# Nanobody substitutions at a helical surface of BioD

The surface this nanobody covers is mostly helical, with loops at its edge, and mixes nonpolar side chains with charged and polar ones. It belongs to the ATP-dependent dethiobiotin synthetase BioD from Chitinophaga.

Target sequence: MNNIFITGIGTGVGKTIASACVAEALGANYWKPVQAGLQDVTDSQTLRALLSDNTRVKEELYRLRMPASPHLAAAREGITLQEDRIVQRAQELQQPDVPLVIEGAGGLMVPLNKKVFTIDLIKALGARTIIVAQNYLGSINHCLLTAMALRQAEIPVIGWIFSGDHHSNEDDIVGWSQYPRIARIPRVRKVTREFVSMQAELLQPALLQYLSGDGH

Starting nanobody sequence: QLQLVESGGGLVQPGGSLRLSCAASGFTFSEHTMAWVRQPHGKGLEYIATIFRSGGSTWYSDSVKGRFTISRDNAKNTLYLQMNSLKPEDTAMYYCARLRIGAGLKNNLYKGQGTQVTVSS

All structures and binding effects here are computed, and only experiments could confirm them. Each mutant is compared with the reference, meaning the best design so far. Numbering is sequential along each chain, with no antibody scheme, and residues belong to the binder unless labelled as the target's.

## 1. S57->R

S57 only grazes target L202. With S57->R, the modelled interaction is essentially unchanged, and the starting design remains the reference. The longer arginine rests against target L202, but this contact alone brings no evident benefit.

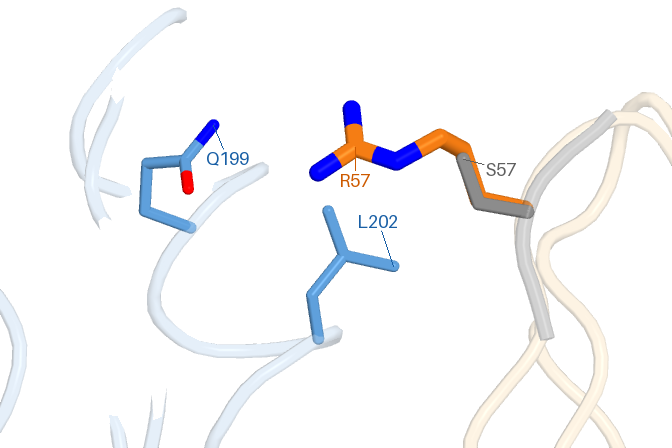
S57->R near target Q199 and L202, with the old side chain gray, the new one orange and target residues blue. Throughout, dashed lines are the polar contacts of just the one model drawn; the description keeps to bonds found in a majority of the models.

## 2. F52->I and L99->W

F52 lies against target M198 and L202, and L99 against target P205. When F52->I and L99->W are combined, the modelled interface deteriorates sharply. No reliable binding arrangement emerges, so there are no new contacts to inspect, and neither substitution can be blamed individually.

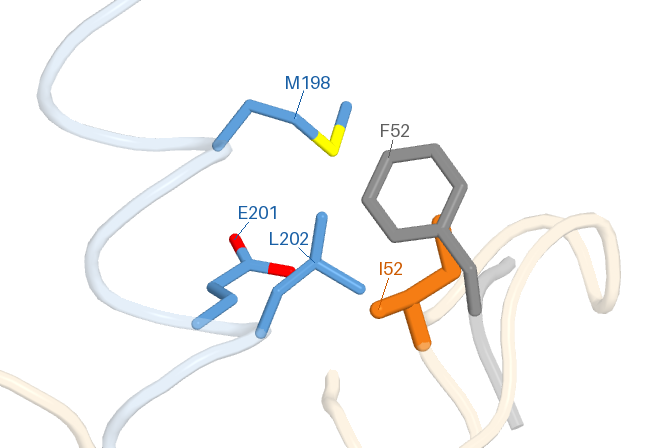
F52->I beside target M198, E201 and L202.

## 3. F52->V

F52->V removes the ring that meets target M198 and L202. The predicted interaction holds steady, and the reference keeps F52. Valine retains the contact with target L202, suggesting that a small nonpolar side chain suffices in this background.

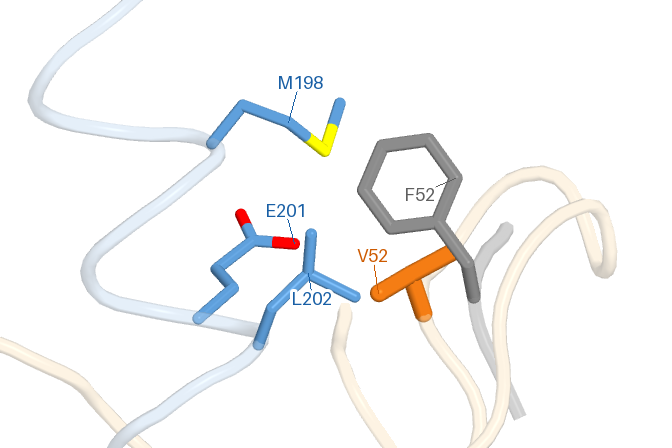
F52->V with target M198, E201 and L202.

## 4. L99->K

L99->K puts a charged side chain in place of the leucine touching target P205. The modelled interaction gets much weaker, and the binder cannot be placed with confidence. One plausible cause is the cost of burying a charge against a nonpolar surface.

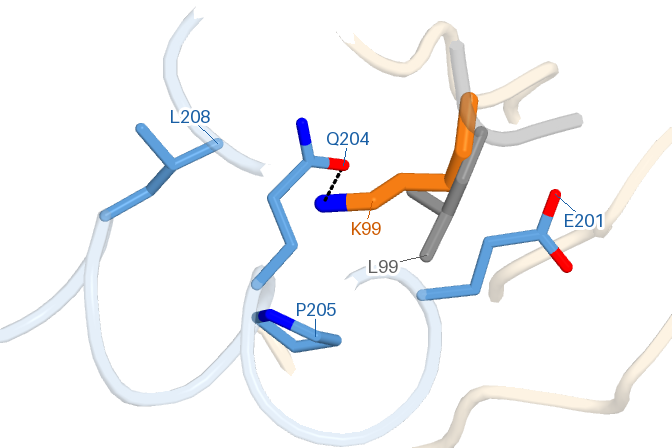
L99->K among target E201, Q204, P205 and L208.

## 5. E31->K

E31 has no persistent contact with the target, and E31->K reverses its charge. This is expected to make little difference, so E31 stays. Lysine finds no lasting partner either, which probably explains the tolerance.

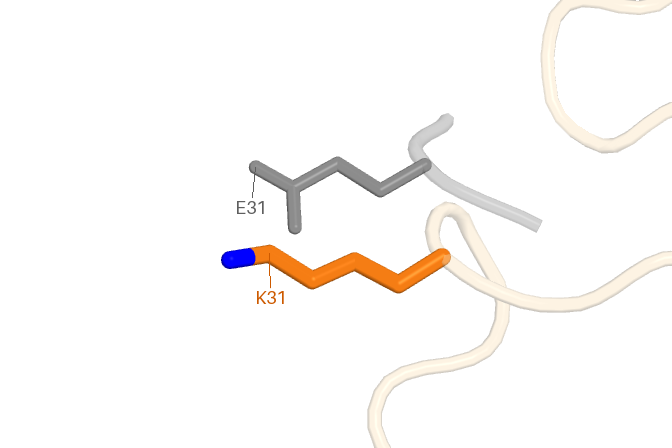
E31->K, with no target residue close enough to draw.

## 6. T33->V

T33 hydrogen-bonds to target E201, and T33->V exchanges its hydroxyl for a methyl group. The modelled interface is about as good as before, and the reference stands. Valine sits against target E201, so either packing compensates or the hydrogen bond contributes little.

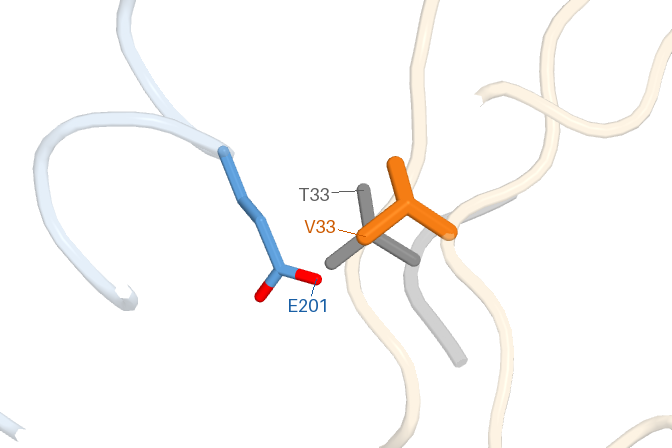
T33->V next to target E201.

## 7. S57->R and N108->S

This mutant pairs S57->R with N108->S, where S57 brushes target L202 and N108 leans on target L208. The modelled interaction gets much stronger, and both substitutions enter the reference.

R57 lies against target L202, while S108 lightly touches target A25 and Q204. F52 trades target M198 for target E201 and P205, and I101 reaches target S197. G102 loses its backbone hydrogen bond with target A25, and L105 leaves target N2. Since S57->R alone is neutral, N108->S appears necessary for the gain, whether by itself or together with R57. The smaller serine may let the binder settle differently on the helices.

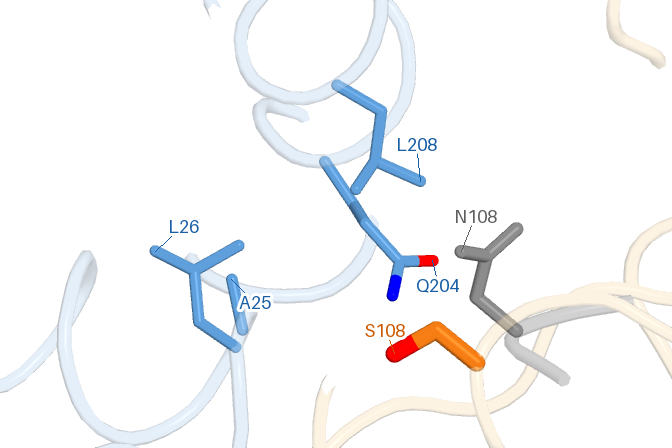
N108->S near target A25, L26, Q204 and L208.

## 8. S54->H

S54->H enlarges a residue that has no regular partner on the target. It is expected to help, and H54 is carried forward. The histidine ring meets target M198 and hydrogen-bonds to target E201, while T33 gives up its own bond to that glutamate. The benefit probably comes from covering more surface while still supplying a polar partner.

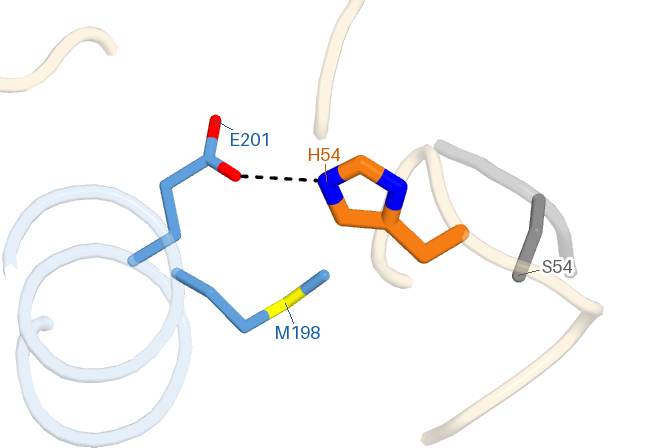
S54->H beside target M198 and E201.

## 9. R100->T

R100 hydrogen-bonds through its backbone to target Q204. After R100->T, predicted binding is much the same, and R100 is retained. Threonine preserves the bond, suggesting that the backbone matters more here than the side chain. Elsewhere, L99 gains contact with target P205, and L105 loses a backbone hydrogen bond with target L26.

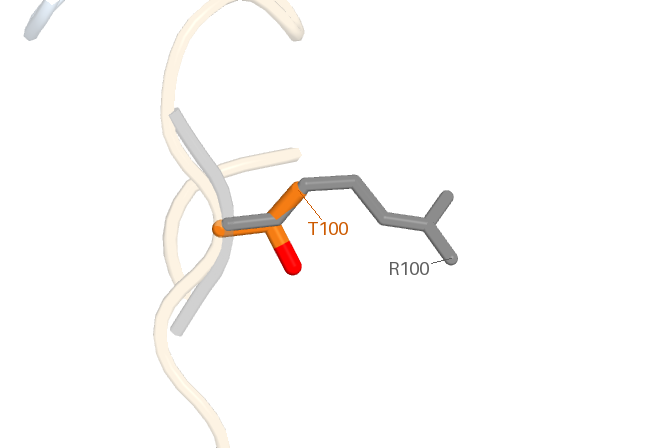
R100->T, with no target residue within drawing distance.

## 10. G55->E

G55 makes no sustained target contact, and G55->E gives it an acidic side chain. The modelled interface improves, making this mutant the reference. E55 also stays clear of the target, but a salt bridge appears between K106 and target D97. The effect seems indirect, and the contacts do not show how it arises.

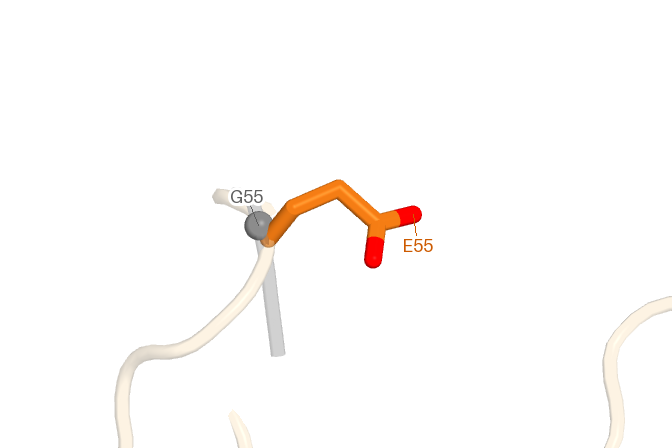
G55->E, with no target residue near enough to appear.

## 11. F52->V

F52->V now acts on a reference in which the ring touches target E201, L202 and P205. The modelled interaction gets far weaker. Valine keeps only target L202. Hydrogen bonds from the L45 backbone to target S212 and from H54 to target E201 disappear, as does the contact of W59 with target Q209.

The same substitution is neutral in mutant 3. The ring has since changed partners and now seems to support the surrounding interface, so tolerance in one background need not transfer to another.

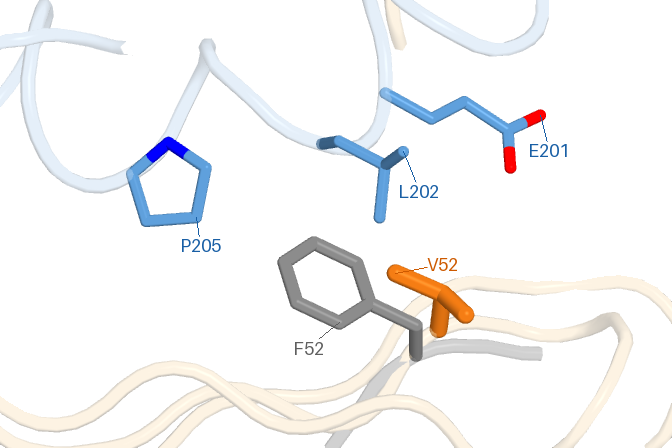
F52->V facing target E201, L202 and P205.

## 12. T50->M

T50 sits against target P205, and T50->M lengthens that side chain. This is expected to hurt considerably. Methionine still meets target P205, but the hydrogen bonds of L45 to target S212 and H54 to target E201 are lost, and W59 leaves target A206. Extra bulk in a tight space may push neighbouring residues off the target.

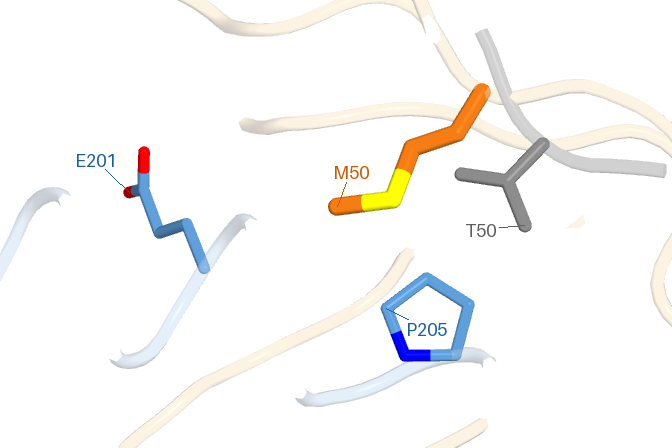
T50->M near target E201 and P205.

## 13. W59->L and L99->Y

W59 covers target P205, A206 and Q209, whereas L99 now only skims target Q204, P205 and L208. With W59->L and L99->Y together, the modelled interface deteriorates.

L59 keeps target P205 and A206 but misses target Q209. Y99 fits more closely against the leucine's neighbours, and G102 regains its bond with target A25. However, the backbone bonds from L45 to target S212 and Y47 to target Q209 vanish, and F52 parts from target E201. These losses apparently outweigh the gains, though the two substitutions cannot be separated.

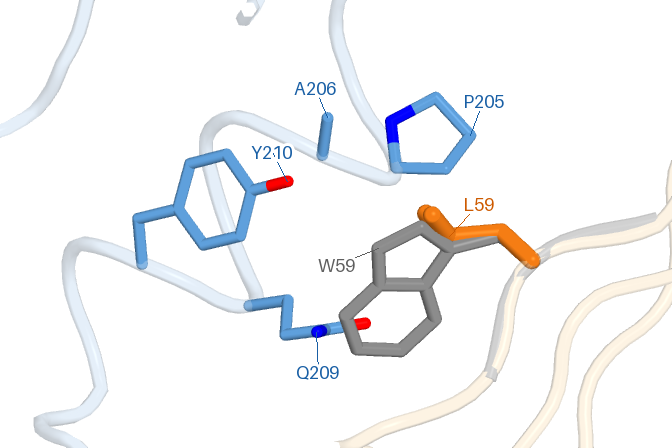
W59->L, with the old binder overlaid on the new pose, beside target P205, A206, Q209 and Y210.

## 14. R100->P

R100->P alters the residue whose backbone bonds to target Q204. A much weaker modelled interaction results. Proline makes only glancing contact with target Q204, and the adjacent I101 loses target E24, A25 and S197. Because threonine is tolerated here, the likely cause is proline's restricted backbone geometry or its lack of an amide hydrogen.

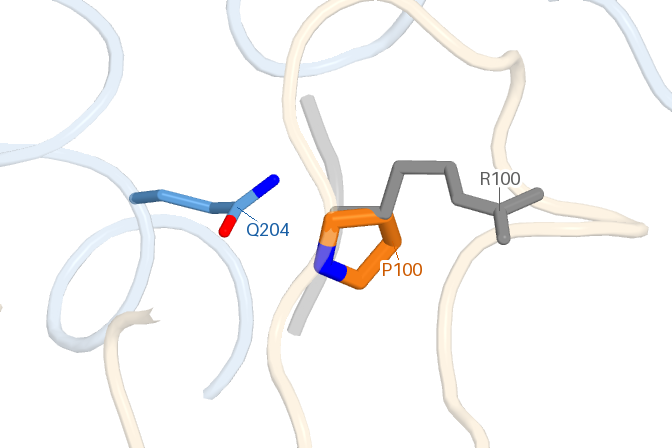
R100->P next to target Q204.

## 15. F52->V and H54->T

F52->V shortens the side chain on target E201, L202 and P205, while H54->T replaces the ring engaging target M198 and E201. The modelled interface deteriorates markedly. V52 keeps target E201 and L202, and T54 scarcely reaches target M198. Backbone bonds from L45 to target S212 and L105 to target L26 are lost. Mutant 11 suggests that F52->V could account for a drop this large, leaving the effect of H54->T unresolved.

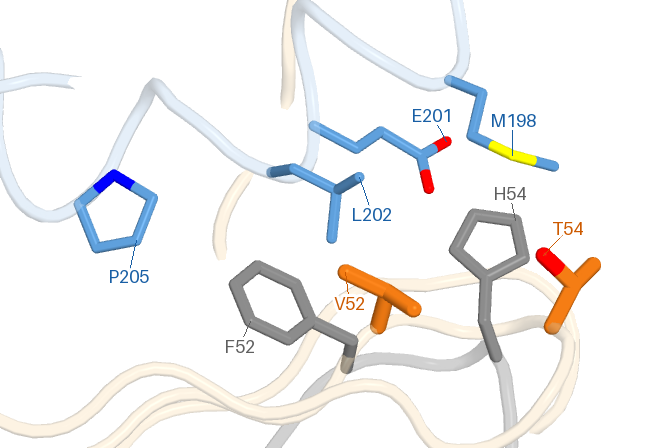
F52->V and H54->T with target M198, E201, L202 and P205.

## 16. H54->W

H54 touches target M198 and hydrogen-bonds to target E201. H54->W is expected neither to help nor to hurt, so H54 remains. Tryptophan spreads over target M198, E201 and L202, and T33 recovers its bond to target E201, while the salt bridge from K106 to target D97 breaks. The gains and losses may roughly cancel.

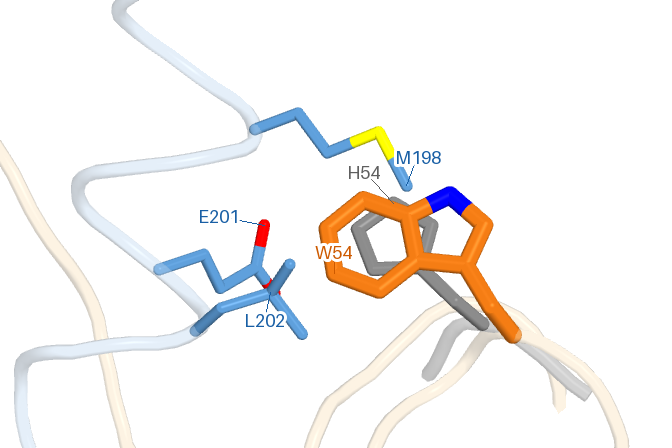
H54->W against target M198, E201 and L202.

## The final design and what BioD favors

The best design is mutant 10, which carries S54->H, G55->E, S57->R and N108->S. Its interface is confidently predicted, and its modelled interaction is much stronger than that of the starting design.

Final nanobody sequence: QLQLVESGGGLVQPGGSLRLSCAASGFTFSEHTMAWVRQPHGKGLEYIATIFRHEGRTWYSDSVKGRFTISRDNAKNTLYLQMNSLKPEDTAMYYCARLRIGAGLKNSLYKGQGTQVTVSS

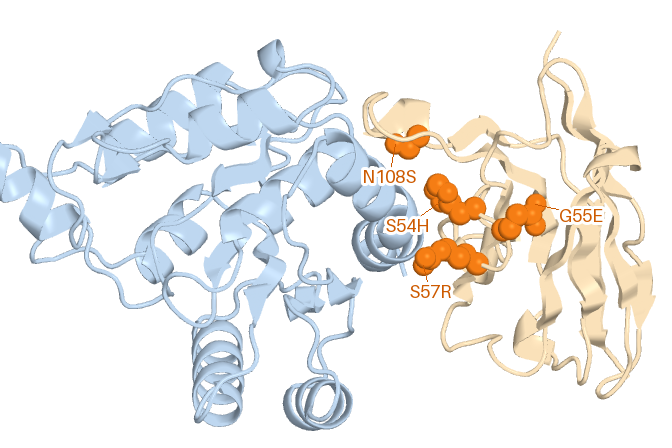
The final complex, with the target pale blue, the binder pale orange and side chains that differ from the start as orange spheres.

The predictions favor close packing along the target's helical stretch from S197 to S212. Around target P205, this means a compact residue at binder position 50, an aromatic ring at 52, and probably retaining W59 and L99. A ring at 54, either histidine or tryptophan, covers target M198, while positively charged R53 pairs with target E201. Nonpolar I101 bridges this stretch and target E24 and A25. Backbone hydrogen bonds from L45, Y47, R100, G102, G104 and L105 extend the interface, and K106 pairs with target D97.

The predictions also favor a small serine at 108 alongside R57, and glutamate at 55 despite its lack of direct contact. They disfavor methionine at 50, lysine at 99, proline at 100 and, in the final background, valine at 52.